# Mutating a minibinder against a Mesorhizobium HicB-like antitoxin

The target is the HicB-like antitoxin of toxin-antitoxin system domain-containing protein from an unclassified Mesorhizobium.

Target sequence: MRQYVGLIHKDEASDFGVSFPDFPGVVTAGKNLGESLELAEDALTFHVEGMIEDGQAIPSPTSIECIEADPNHGHQTAIFVRVKID

Starting binder: SRRLYEYDEEELEELFRRDPEAMLAFLEWVAEQMDIDRVRRLAERVARGEELSPKAIRRIARFASRQLRRLR

Predicted starting complex, target first:
Amino acid sequence: MRQYVGLIHKDEASDFGVSFPDFPGVVTAGKNLGESLELAEDALTFHVEGMIEDGQAIPSPTSIECIEADPNHGHQTAIFVRVKID
Amino acid sequence: SRRLYEYDEEELEELFRRDPEAMLAFLEWVAEQMDIDRVRRLAERVARGEELSPKAIRRIARFASRQLRRLR
Repeated sequence: MRQYVGLIHKDEASDFGVSFPDFPGVVTAGKNLGESLELAEDALTFHVEGMIEDGQAIPSPTSIECIEADPNHGHQTAIFVRVKID
Repeated sequence: SRRLYEYDEEELEELFRRDPEAMLAFLEWVAEQMDIDRVRRLAERVARGEELSPKAIRRIARFASRQLRRLR
């Protein structure tokens, strides 16, 4: 079980989006915060399982300290998303 | 005429194995809502008639059961 940082995006119109600095090809959205957290875990798990099946290397989690220090990411709310790797 | 959200995970796995069009419809539904590169690529593979491995189908069915639960 690993934990990766997800970054929450909220815009005026809508949905709570979640992106993953360690997985640029995964961006999810939900109608509210609780739904967004569930979708983020499900989507990331699905993506990582596919990477493993394809023989792709799974990146090590970037620390929240490093992500918060990045001026491009440091103002967004961060969450930890668990992924079962197996 | 049974809706996809009425299936449990095991039923979805069996459905997707026997009916790739149902699996494609699910993948396209996800691709319209979320930007997940792997979902888009899987949809393209199924649309061109590629048979996915049993492991991949189980993975998609598990994902589908979780995604569709919210519609019940």

All structures and outcomes here are computed predictions, without experimental confirmation.

## The binder loop along the target strand

The predicted effect of Met34 to Gln on binding is favorable. Both side chains rest against target Thr28 from this loop position, so the contacts do not explain the gain. This variant becomes the template, the design that further mutations build on.

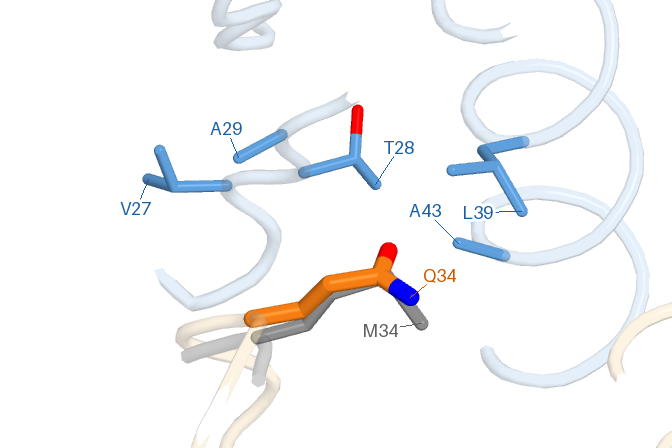
Met34 to Gln near target Thr28 and Ala29, with the old side chain gray, the new one orange and target residues blue. Each close-up shows one of several predicted models, with close polar atoms joined by dashes; the text goes by what most predictions agree on, which may be fewer bonds.

Ile36 to Ala, applied to the template, yields a much looser predicted binder. Ile36 only grazes the target, yet with alanine, binder Asp35 and Asp37 lose their backbone hydrogen bonds to target Val27 and Gly25. Isoleucine stays, its bulk perhaps holding the loop in register.

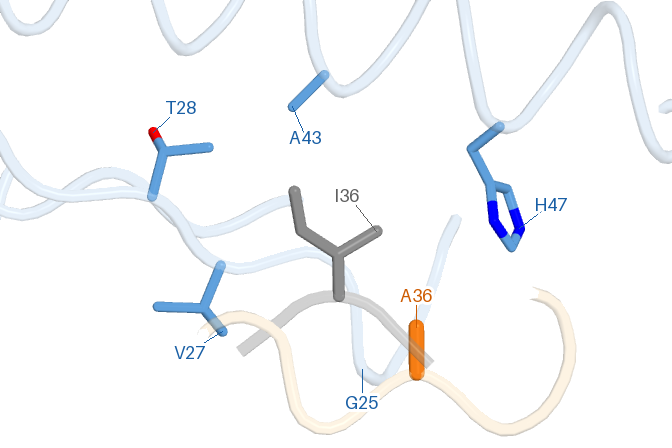
Ile36 to Ala near target Gly25, Ala43 and His47.

The complex bearing Asp35 to Glu and Leu42 to Tyr is predicted to be about as tight as the template's. Position 35 keeps its backbone bond to target Val27, and position 42, in helix 3, still leans on target Phe46. Neither mutation is kept.

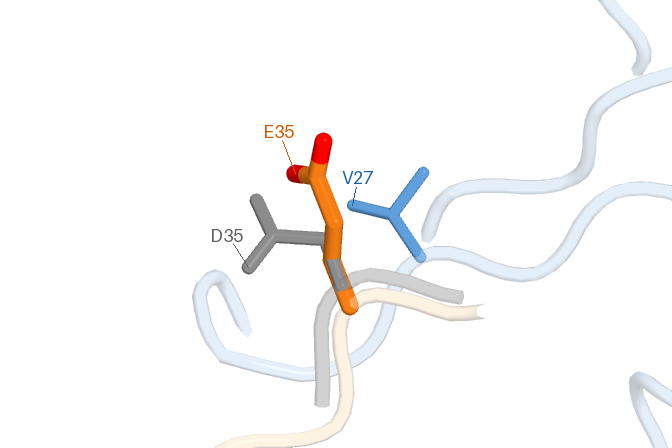
Asp35 to Glu beside target Val27.

## Binder helices 3 and 4 against the helical face

For Arg59 to Tyr, the computed effect on binding is strongly unfavorable. From helix 4, arginine forms a salt bridge with target Glu53, which uncharged tyrosine can only lie against. Binder Arg38 also abandons target Asp54 and Gln56 for Glu53. The lost charge plausibly matters, and Arg59 stays.

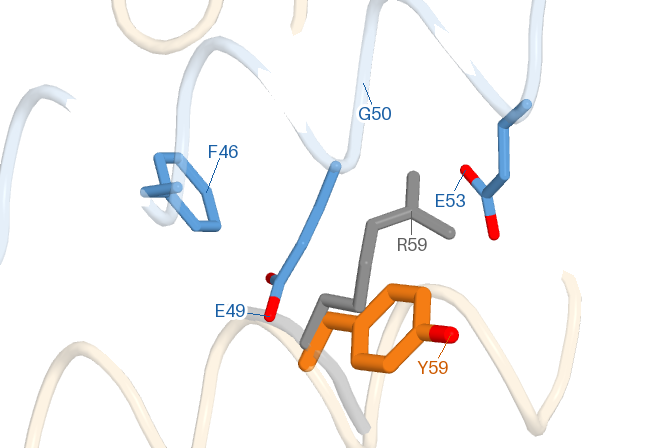
Arg59 to Tyr near target Glu49 and Glu53.

Gln67 to Glu yields a tighter binder in the model and joins the template. This is surprising, since it puts a negative charge on helix 4 beside target Asp42. The gain may be indirect: binder Gln34 picks up a hydrogen bond to the target's Ala29 backbone, and binder Ser53 one to target Glu53.

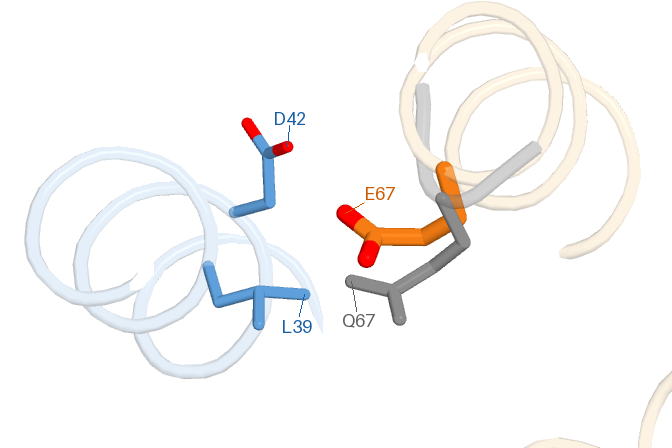
Gln67 to Glu near target Leu39 and Asp42.

With Arg38 to Val and Arg66 to Lys, the complex is expected to be tighter, and both carry forward. Val38, in helix 3, gives up arginine's polar links to target His47, Asp54 and Gln56 but still sits against Phe46, His47 and Gly50. Lys66 touches target Asp42 as arginine did. A compact nonpolar group may suit position 38, though the credit cannot be divided.

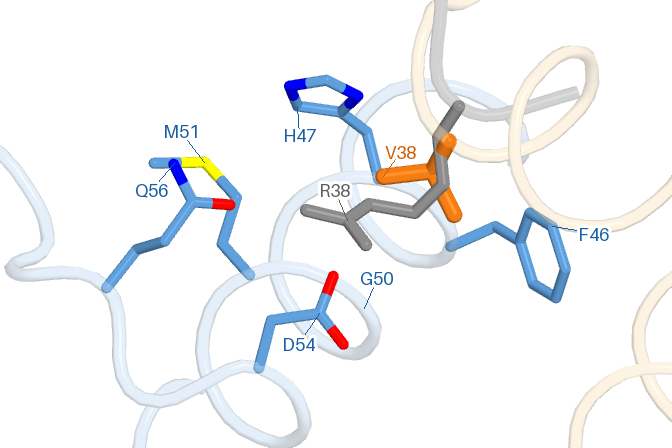
Arg38 to Val near target Phe46, His47 and Gly50.

## The loop and the start of helix 3

The predicted effect of Asp35 to Pro with Arg41 to Gln is strongly unfavorable, and both are dropped. Pro35 retains a backbone bond to target Val27, but binder Ile36 slips off target Thr28, and Gln41 loses arginine's salt bridge to target Asp54. Either a constrained loop or the missing charge could be responsible.

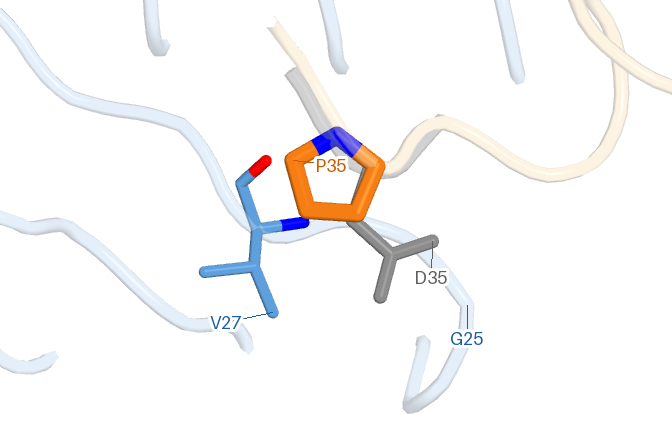
Asp35 to Pro beside target Gly25 and Val27.

Val38 to Gly and Lys66 to Gln together yield a looser predicted binder, so the template stands. Gly38 makes a backbone hydrogen bond to target His47 but has no side chain to cover Phe46, His47 and Gly50. Since Gln66 still touches target Asp42, the lost valine packing is the likelier cause.

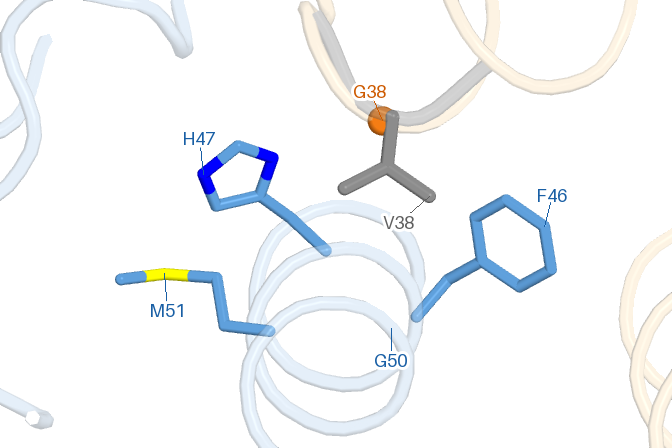
Val38 to Gly near target Phe46, His47 and Gly50.

The modelled complex with Ile36 to Leu is much looser, and isoleucine is retained. In this template it nestles among target Thr28, Ala43 and His47, whereas leucine meets Val26 and Ala43. The two are the same size, which suggests that the position of the branch matters.

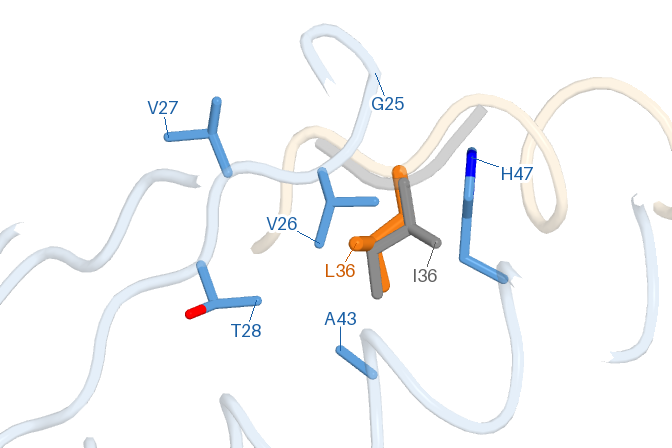
Ile36 to Leu among target Val26, Thr28, Ala43 and His47.

For Gln34 to Trp with Asp35 to Thr, the computed effect on binding is favorable, and both enter the template. Trp34 preserves the contacts with target Thr28, Leu39 and the Ala29 backbone. Thr35 keeps the bond to target Val27 and adds contact with Gly25. A broader ring and a strand-friendly threonine could each help, but neither is tested alone.

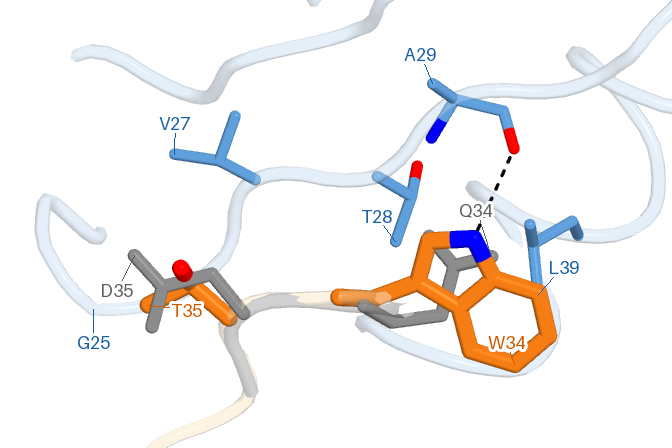
Gln34 to Trp and Asp35 to Thr along target Gly25, Val27, Thr28 and Leu39.

Applying Ile36 to Met and Glu67 to Asn yields a much looser predicted binder, and neither is kept. Methionine reaches target Ala43 and Phe46 but leaves Thr28 and His47. Asn67 removes the like charge near target Asp42 and only brushes Leu39. The earlier results at position 36 make methionine the main suspect.

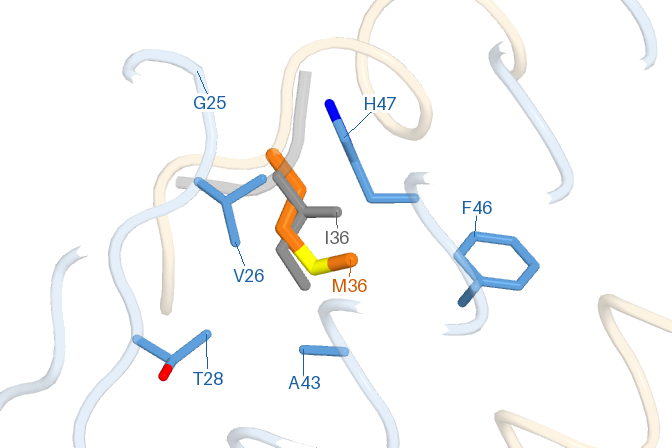
Ile36 to Met near target Thr28, Ala43 and Phe46.

## The target's acidic residues and the neighboring strand

The complex with Glu67 to Gln is predicted to be about as tight as the template's, so Glu67 remains. Glutamine hydrogen-bonds to target Asp42, and binder Lys66 gains a salt bridge there, without net benefit. Glutamate's earlier advantage apparently depends on the surrounding sequence.

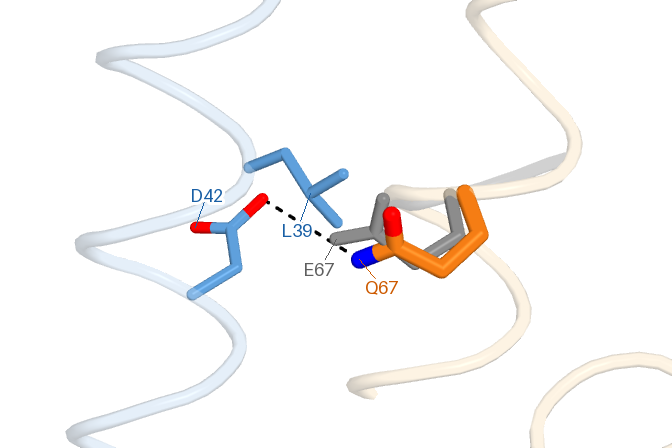
Glu67 to Gln near target Leu39 and Asp42.

The predicted effect of Thr35 to Asp with Val38 to Arg, restoring two starting residues, is strongly unfavorable. Asp35 loses side contacts with target Gly25 and Val27. Arg38 regains target Asp54 and Gln56 while binder Arg41 loses both, so the arginines may compete for partners. Neither mutation is isolated, and neither is adopted.

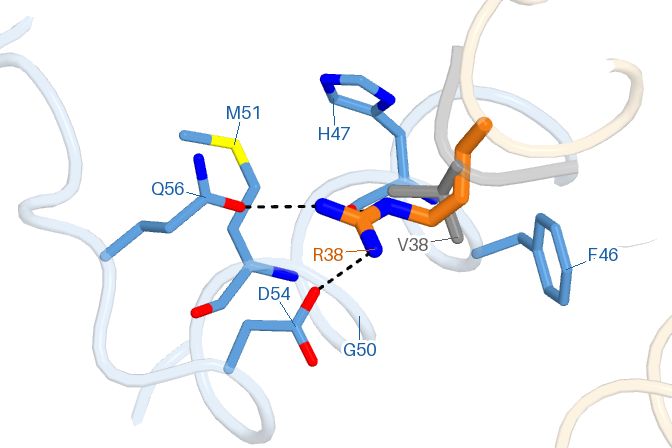
Val38 to Arg near target His47, Asp54 and Gln56.

Ala56 to Lys, in helix 4, yields a binder modelled as equivalent to the template and is left out. Alanine hardly reaches target Glu53, while lysine forms salt bridges with Glu53 and Asp54. Binder Arg41 loses its own bridge to Asp54, which may cancel the gain.

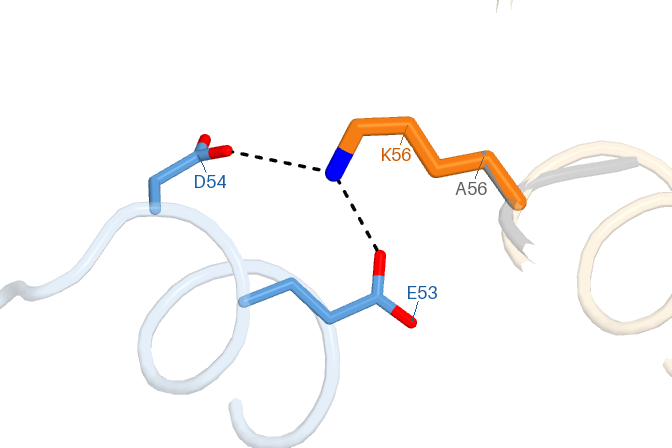
Ala56 to Lys near target Glu53 and Asp54.

With Arg59 to Val and Glu67 to Gln, the complex is expected to be looser, and the template is unchanged. Valine lies against target Phe46 and Glu49 but cannot pair with Glu53. Gln67 again bonds to target Asp42 and is neutral by itself, which points to position 59.

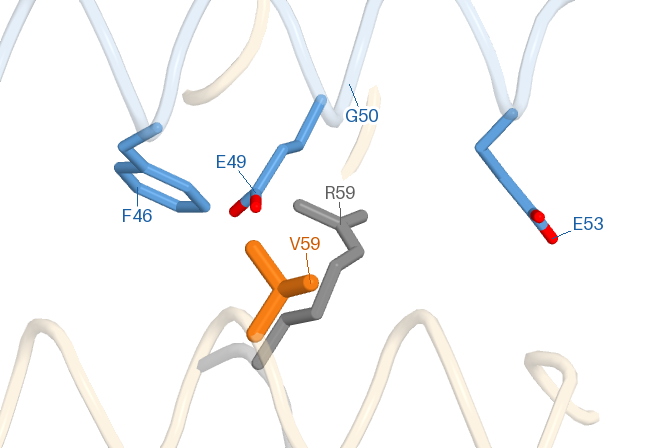
Arg59 to Val near target Phe46, Glu49 and Glu53.

For Thr35 to Pro alone, the computed effect on binding is strongly unfavorable, so threonine stays. A backbone bond to target Val27 survives, but contact with Gly25 goes, and binder Ile36 leaves target Ala43 and His47. Proline's restricted backbone probably misplaces its neighbor.

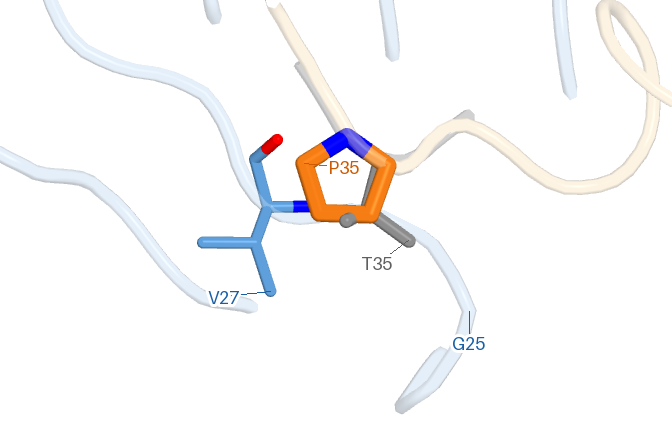
Thr35 to Pro beside target Gly25 and Val27.

Ala56 to Ser and Arg59 to Ser yield a much looser predicted binder and are discarded. Position 56 still only skims target Glu53, while Ser59 trades the Glu53 salt bridge for a hydrogen bond to target Glu49. As with tyrosine and valine, losing the long, positive side chain is a plausible cause.

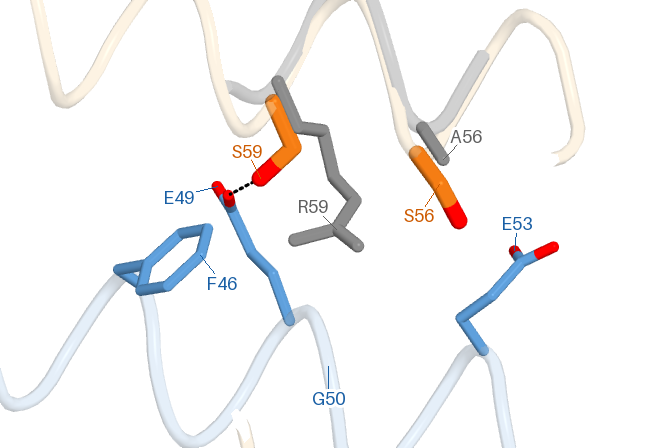
Arg59 to Ser and Ala56 to Ser near target Glu49 and Glu53.

The complex bearing Arg41 to Gln is modelled as about as tight as the template's, which keeps arginine. Losing the salt bridge to target Asp54 and the hydrogen bond to Gln56 seems to cost little. That suggests proline is the problem in the earlier variant combining Pro35 and Gln41.

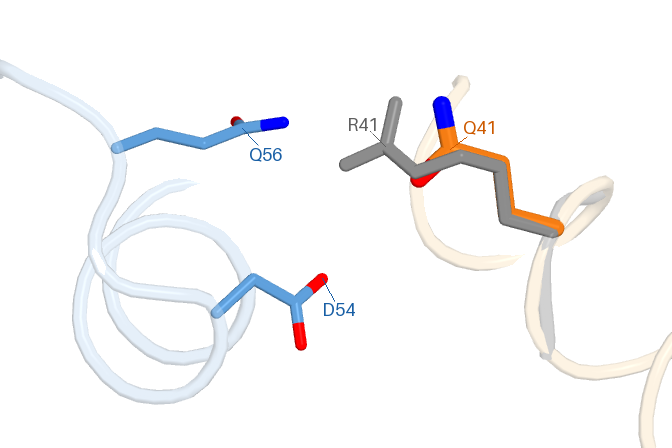
Arg41 to Gln near target Asp54 and Gln56.

The predicted effect of Lys66 to Leu on binding is essentially null, and lysine remains. Either side chain rests on target Asp42, so the charge here appears dispensable.

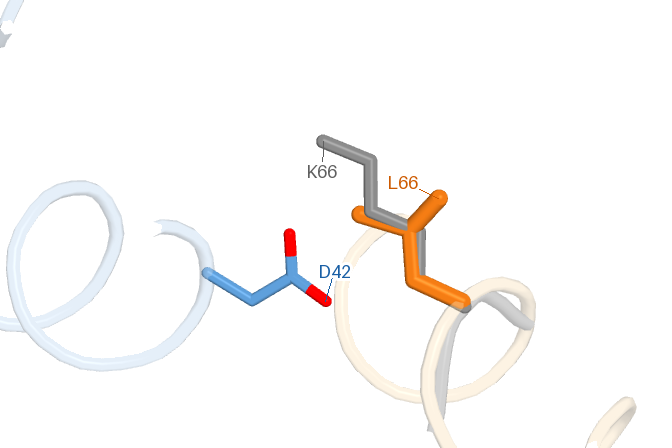
Lys66 to Leu beside target Asp42.

## The interface as a whole

The best design carries Met34 to Trp, Asp35 to Thr, Arg38 to Val, Arg66 to Lys and Gln67 to Glu. It is predicted to bind far better than the start, with a confidently modelled interface.

Best design: SRRLYEYDEEELEELFRRDPEAMLAFLEWVAEQWTIDVVRRLAERVARGEELSPKAIRRIARFASKELRRLR

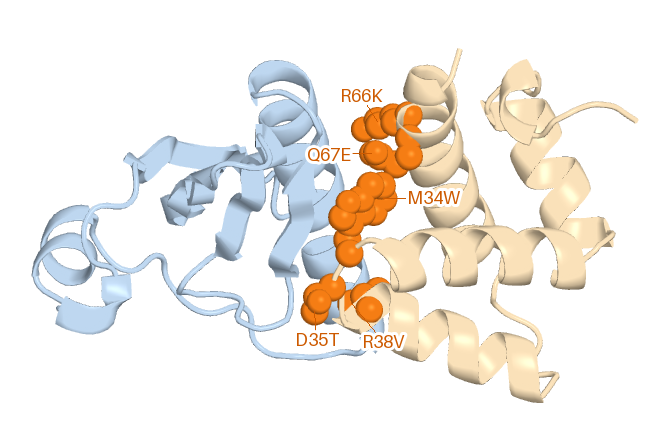
The whole final complex, with the target pale blue, the binder pale orange and side chains that differ from the start as orange spheres.

The predictions favor a binder loop held along the target strand by backbone bonds from positions 35 and 37 to target Val27 and Gly25. Trp34 and Thr35 do well as a pair. Keep isoleucine at 36, since variants with alanine, leucine or methionine all fare far worse, and avoid proline at 35.

On the helical face, binder Val38, Val39, Leu42, Ile60 and Phe63 surround target Phe46 with nonpolar side chains. Compact valine is favored at 38 over glycine or arginine, although that evidence comes from paired mutations.

Among the charges, the predictions most consistently favor Arg59 opposite target Glu53. Positions 41, 56, 66 and 67 each tolerate a change of charge, and extra salt bridges do not by themselves improve predicted binding, particularly when they take a partner from another binder residue.